Scientist: The target is the bacterial UPF0102 protein COS81_04430: MQEDIMNRKVLGALGEEKAKHYFQKKGYTVVSQNYQLHHGEIDLIVRAKKQLIFVEVKTRVSGQFGLPEESITYKKAKSLMRSVKYYLSRGNFEGFSWQIDLVAINLDEQGKAERFEHFENIIGA

The starting binder is a nanobody: QVQLVESGGGLVQAGGSLRLSCAASGSNLVDRPMGWYRQAPGKQRELVAAILLGDTPMYADSVKGRFTLSRDNAKNTVYLQMNSLKPEDTAVYYCNVLFRGKYWGQGTQVTVSS

Modelled complex:
């Protein structure tokens, strides 16, 4: 439904803003947000020196079932890896290290983050 | 907690315009993600416009291109400019912090006649 789509888009965008600020405070530069591909999307790409981090951001509101990180499926992980490899092929990233991280956010009834967790390197080779 | 008062509604002909205001007290709206919701008779309250922490607005497809959300931090106020109004936009309009499930104001009635 249109209402469900709007809510999901806005909630995702809010979570991505919170994740962006988190990485900026850690000294990373934001390279891209919502990098769109035909077969997928990368929520956030950040960089420090020759390190790239591709960040999946999952956000839930209080009262929703399950933890945000529990929604990462094998199928989603494969799709995300495909998108990351495509991104890397389109730029000059020789000598860079890279990893895929997850930021998981739960919002309380006031719209504030009651839980914020950063899971490093969630998709291995 | 922030207290919110909506104003600016009224009766308008299709194709017309209205500007809604959302005035806050109790705390300021700086760094608060805000949304405009509407509820038509017999329907659930729906989010139609949102403004995030970086003042980037987002809109439901049904209002995209017709509604413009803005924020005035100095006046602690959020606005919704509604242009090219349609009878389908008839509803009570509410503002709130995004995804806050409580503390709704009285809203402001918008009625669009054909």
């Amino acid at each position: 439904m249109q209402e469900d789509i709007m809510n999901r888009k806005v909630l995702g965008a809010l979570g991505e803003e919170k994740a962006k600020h988190y990485f900026q405070k850690k000294g990373y530069t934001v390279v891209s947000q919502n990098y769109q591909l035909h077969h997928g999307e990368i929520d956030l790409i950040v960089r420090a020196k020759k390190q790239l981090i591709f960040v999946e951001v999952k956000t839930r509101v209080s009262g929703q079932f399950g933890l945000p990180e529990e929604s990462i499926t094998y199928k989603k992980a494969k799709s995300l890896m495909r998108s990351v490899k495509y991104y890397l092929s389109r730029g000059n990233f020789e000598g860079f290290s890279w990893q895929i991280d997850l930021v998981a956010i739960n919002l309380d009834e006031q719209g504030k983050a009651e839980r914020f967790e950063h899971f490093e390197n969630i998709i291995g080779a | 907690q922030v207290q919110l008062v909506e104003s600016g509604g009224g009766l308008v002909q299709a194709g017309g315009s209205l500007r809604l205001s959302c005035a806050a007290s109790g705390s300021n709206l700086v760094d608060r993600p805000m949304g405009w919701y509407r509820q038509a008779p017999g329907k659930q309250r729906e989010l139609v416009a949102a403004i995030l922490l970086g003042d980037t607005p987002m809109y439901a497809d049904s209002v995209k291109g017709r509604f413009t959300l803005s924020r005035d931090n100095a006046k602690n106020t959020v606005y919704l400019q509604m242009n090219s109004l349609k009878p389908e936009d008839t509803a009570v309009y509410y503002c709130n912090v995004l995804f806050r499930g409580k503390y709704w104001g009285q809203g402001t009635q918008v009625t669009v006649s054909s």

Where do they meet?

Colleague: Numbering sequentially along each chain, without an antibody scheme, the binder covers a target helix bearing M6, V10, L14 and E17. Its CDR3 also reaches target V61 and a loop carrying E109 and Q110. Every structure and outcome here comes from computer prediction rather than measurement.

Scientist: Is binding worse or better with G to S at position 54, in CDR2?

Colleague: Neither; it is predicted to be about unchanged. Glycine already hydrogen bonds to target E17 through its backbone, and serine bonds to the same residue, apparently an even trade. The swap is not kept.

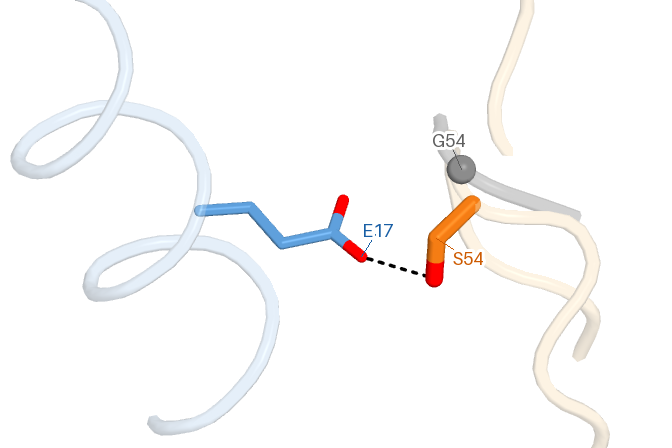
G to S at position 54, with the old side chain gray, the new one orange and target E17 blue. These views use one predicted model apiece and draw its polar contacts as dashes; a bond that most other predictions lack is treated as absent in the text.

Scientist: Is K to T at position 102, in CDR3, bad news for binding?

Colleague: Yes, very bad news in the prediction, so lysine stays. It forms a salt bridge with target E109, and the threonine variant cannot be placed reliably. This particular design may depend on that charge pair for anchoring.

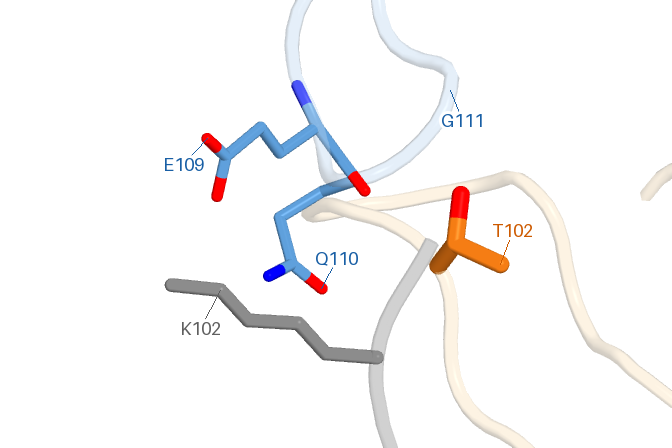
K to T at position 102, overlaid on the earlier pose beside target E109, Q110 and G111.

Scientist: Summarise the consequence of G to R at position 101, next door.

Colleague: Enhanced predicted binding, making this the running best. Glycine only grazes target E109, whereas arginine bonds to it backbone to backbone and also hydrogen bonds to the backbone of target S62. That added reach seems to outweigh the loss of binder G54's bond to target E17.

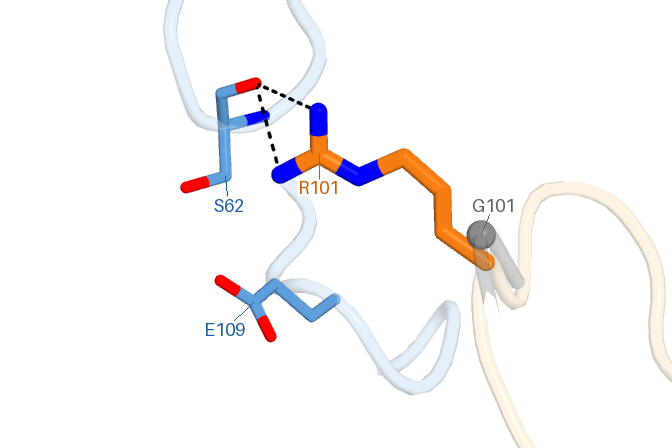
G to R at position 101, with target S62 and E109.

Scientist: Would P to Y at position 33, in CDR1, be expected to raise or lower binding?

Colleague: Lower it sharply, by the prediction, so proline stays. Proline rests against target L14, while the tyrosine variant has no dependable placement. A large aromatic ring may not fit so close to the helix.

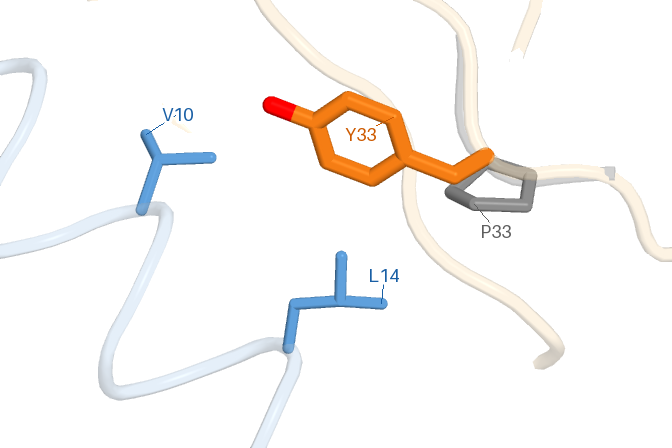
P to Y at position 33, overlaid on the earlier pose beside target V10 and L14.

Scientist: Is R to S at position 100, in CDR3, harmful or helpful to the complex?

Colleague: Roughly neutral as modelled, and not kept. Both residues lie against target Q110, and serine adds a hydrogen bond to the backbone of target E109. Binder Y103 also gains a bond to Q110, but the extra contacts bring no evident benefit.

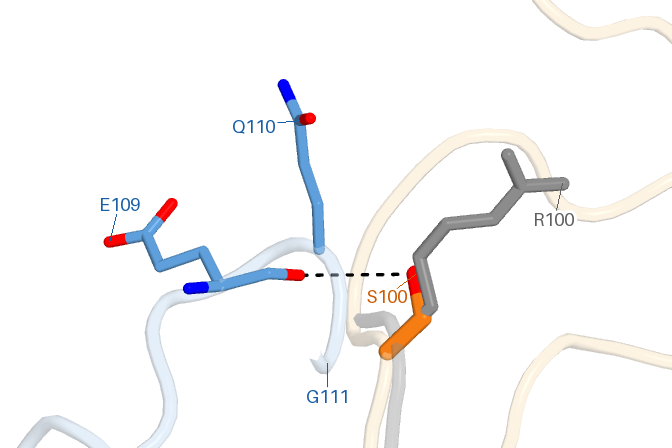
R to S at position 100, with target E109, Q110 and G111.

Scientist: Take L to P at position 53, G to S at 54 and R to S at 100 together. Harmful or helpful?

Colleague: Helpful, the prediction suggests, and all three join the running best. In CDR2, leucine contacts target E17 and H21, whereas proline sits on the nonpolar L14. Binder S54 restores hydrogen bonding to E17, through both backbone and side chain, and S100 again bonds to target E109. Proline may stiffen the loop in a useful shape, but this trial cannot apportion credit.

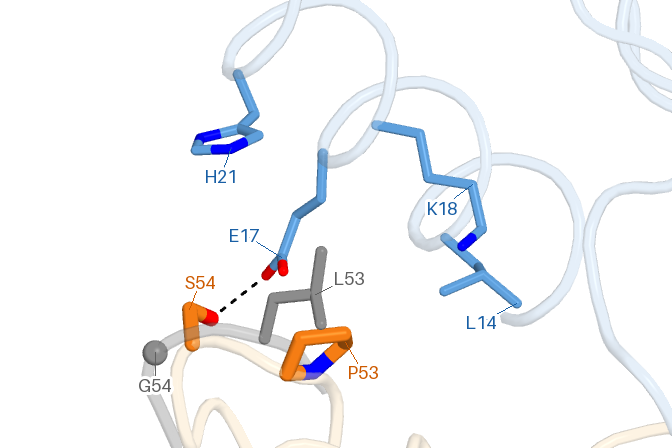
L to P at position 53 and G to S at 54, with target L14, E17, K18 and H21.

Scientist: Is binding worse or better with P to G at position 53, Y to W at 59 and F to Y at 99?

Colleague: Predicted to be worse, so none is kept. Glycine gives up proline's contact with target L14, and either ring at 59 only skims target M6. In CDR3, tyrosine keeps phenylalanine's place among target V10, L11, L14, V61 and L107, adding hydrogen bonds to the N7 and L11 backbones. Either a looser CDR2 or a hydroxyl in that greasy pocket could be costly.

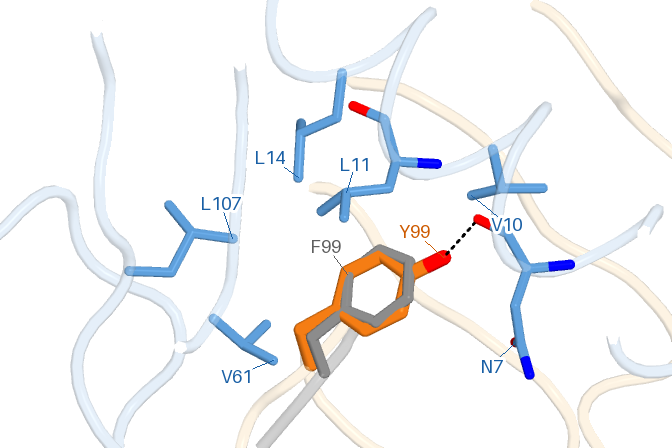
F to Y at position 99, with target N7, V10, L11, L14, V61 and L107.

Scientist: Is N to I at position 28, in CDR1, bad news?

Colleague: Neither good nor bad, as computed, and it is not kept. Neither residue touches the target consistently, and the contacts that shift around target Q110 and K112 make little apparent difference.

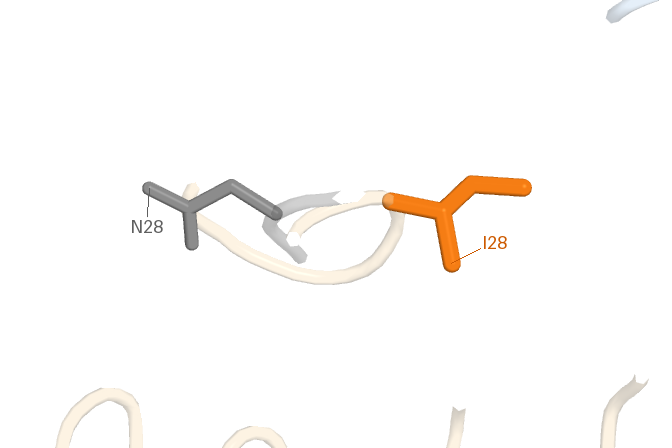
N to I at position 28, with no target residue near enough to draw.

Scientist: Sum up the effect of T to K at position 56, in CDR2.

Colleague: Essentially unaltered predicted binding, so threonine stays. Both residues merely brush target E17, and lysine forms no salt bridge despite its opposite charge.

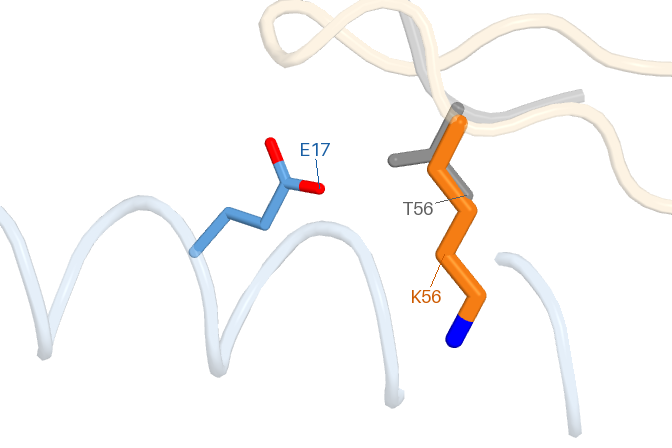
T to K at position 56, with target E17.

Scientist: Relative to the running best, should S to H at position 54 raise or lower binding?

Colleague: It is expected to lower it, so serine stays. Histidine loses serine's hydrogen bonds to target E17, while binder L52 comes off E17 and binder P53 off target L14. The ring is probably too bulky for CDR2 to sit snugly.

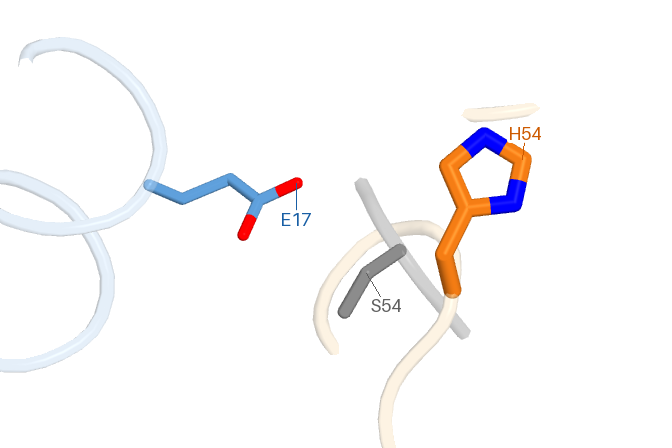
S to H at position 54, with target E17.

Scientist: Do R to N at position 32, P to A at 33 and F to L at 99 harm or help the complex?

Colleague: They are predicted to harm it and are dropped. In CDR1, asparagine removes a positive charge near target K112, but alanine scarcely reaches target L14. Leucine keeps target L11, V61 and L107 while losing V10 and L14. An underfilled pocket is a plausible cause, though that swap is not isolated.

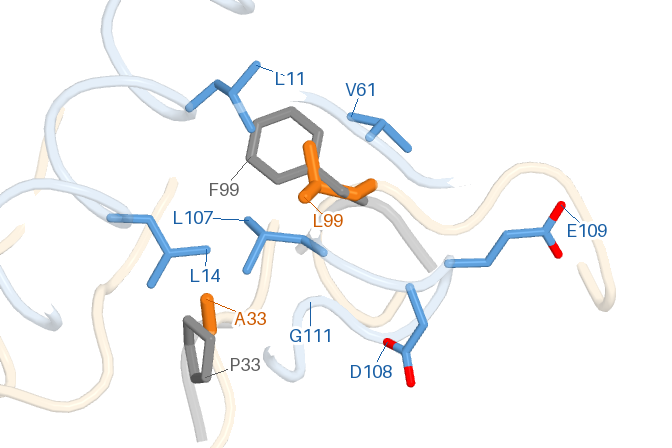
F to L at position 99 and P to A at 33, with target residues including L11, L14, V61 and L107.

Scientist: Within CDR3, are L to I at position 98, S to G at 100 and Y to G at 103 harmful or helpful?

Colleague: Harmful, going by the prediction, so the running best stands. Isoleucine keeps leucine's contact with target V10, but the glycines lose the hydrogen bonds to target E109 and Q110. Binder R101 also loses its backbone bond to E109, and F99 slips off target L14, suggesting a slacker loop.

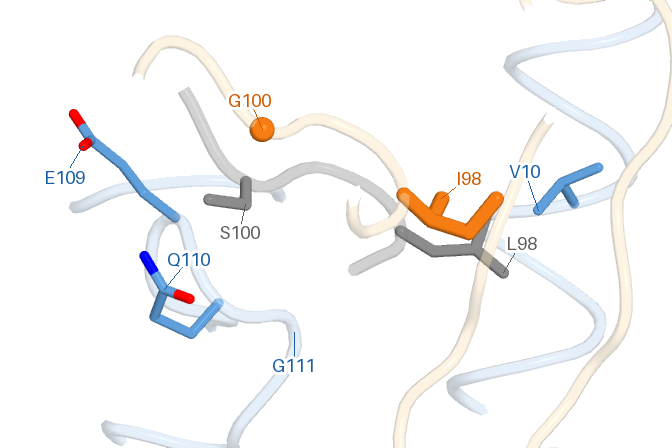
L to I at position 98 and S to G at 100, with target V10, E109, Q110 and G111.

Scientist: Is binding worse or better with R to N at position 32, P to G at 33 and K to T at 102?

Colleague: Predicted to be better, and all three enter the running best. Asparagine removes the like charge near target K112, glycine leaves target L14, and threonine touches target E109 without lysine's salt bridge. Less repulsion may help, but contacts are mostly lost and explain the gain poorly. The swap at 102, so damaging alone in the starting design, is tolerated here, perhaps because binder R101 now anchors the loop.

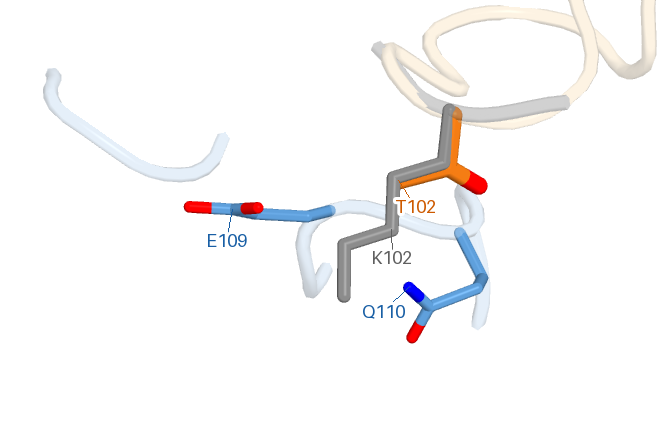
K to T at position 102, with target E109 and Q110.

Scientist: Is it bad news to combine T to Y at position 56, L to T at 98 and F to N at 99?

Colleague: Yes, predicted binding is far worse, and none is kept. Binder T56 is peripheral, but L98 covers target V10 and F99 fills the hydrophobic pocket. The variant has no trustworthy pose, so blaming the polar replacements at 98 and 99 is an inference.

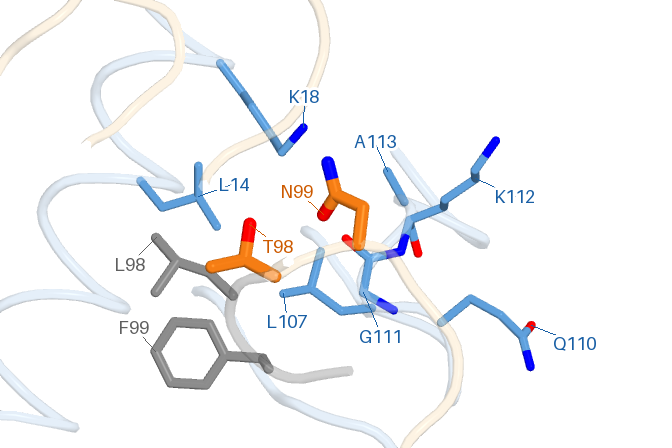
F to N at position 99 and L to T at 98, overlaid on the earlier pose near target residues including L14, L107 and Q110.

Scientist: Summarise the consequence of D to G at position 55, M to F at 58 and T to S at 102.

Colleague: Little change in computed binding, so they are not kept. In CDR2, position 55 makes no lasting contact either way, and phenylalanine covers target K9, V10 and A13 as methionine does. Serine trades packing on target E109 for hydrogen bonds to its backbone and to Q110, while binder A60 loses target M6.

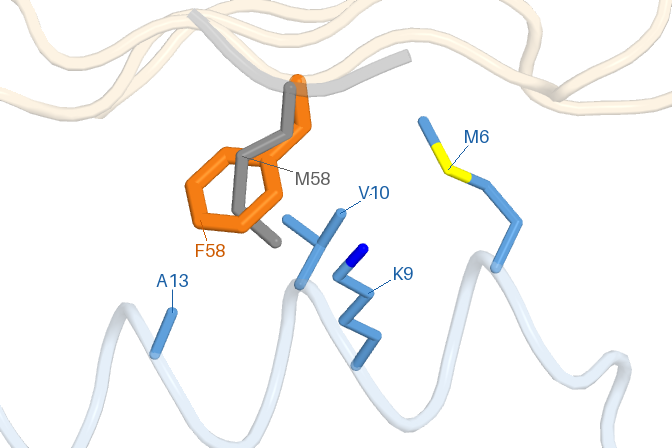
M to F at position 58, with target M6, K9, V10 and A13.

Scientist: Would A to T at position 50, S to L at 54 and R to S at 101 raise or lower binding?

Colleague: Lower it greatly, according to the prediction, so they are dropped. In CDR2, threonine meets target V10 as alanine does, and leucine keeps the backbone bond to target E17 but lacks serine's hydroxyl. Serine at 101 still bonds to target E109 but loses arginine's link to target S62. Those missing bonds may matter, though no single swap can be blamed.

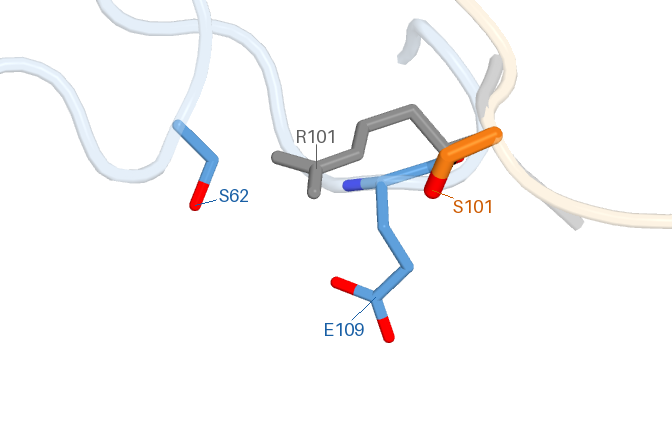
R to S at position 101, with target S62 and E109.

Scientist: Which design is best overall?

Colleague: The one carrying N32, G33, P53, S54, S100, R101 and T102. It has a confidently modelled interface and is predicted to bind far better than the start: QVQLVESGGGLVQAGGSLRLSCAASGSNLVDNGMGWYRQAPGKQRELVAAILPSDTPMYADSVKGRFTLSRDNAKNTVYLQMNSLKPEDTAVYYCNVLFSRTYWGQGTQVTVSS

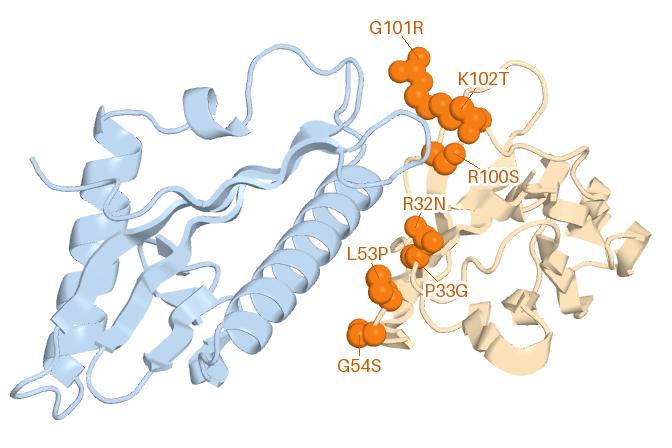
The whole final complex, with the target pale blue, the binder pale orange and side chains that differ from the start as orange spheres.

Scientist: So what does this target want from a binder?

Colleague: The predictions favor a nonpolar centre, with binder F99 in the pocket between the helix and target V61 and L107, and binder L47, A50, L52, P53, M58 and L98 along the helix. At the edges they favor hydrogen bonds, from a small serine at 54 to target E17 and from a long arginine at 101 to the backbones of target S62 and E109. Binder S100, T102 and Y103 rest against the target's E109 and Q110, and the need for a salt bridge at 102 depends on context.

They argue against bulky rings at binder positions 33 and 54. Less certainly, because those swaps come in groups, they also discourage replacing F99, shortening R101, or putting glycine at 53, 100 or 103.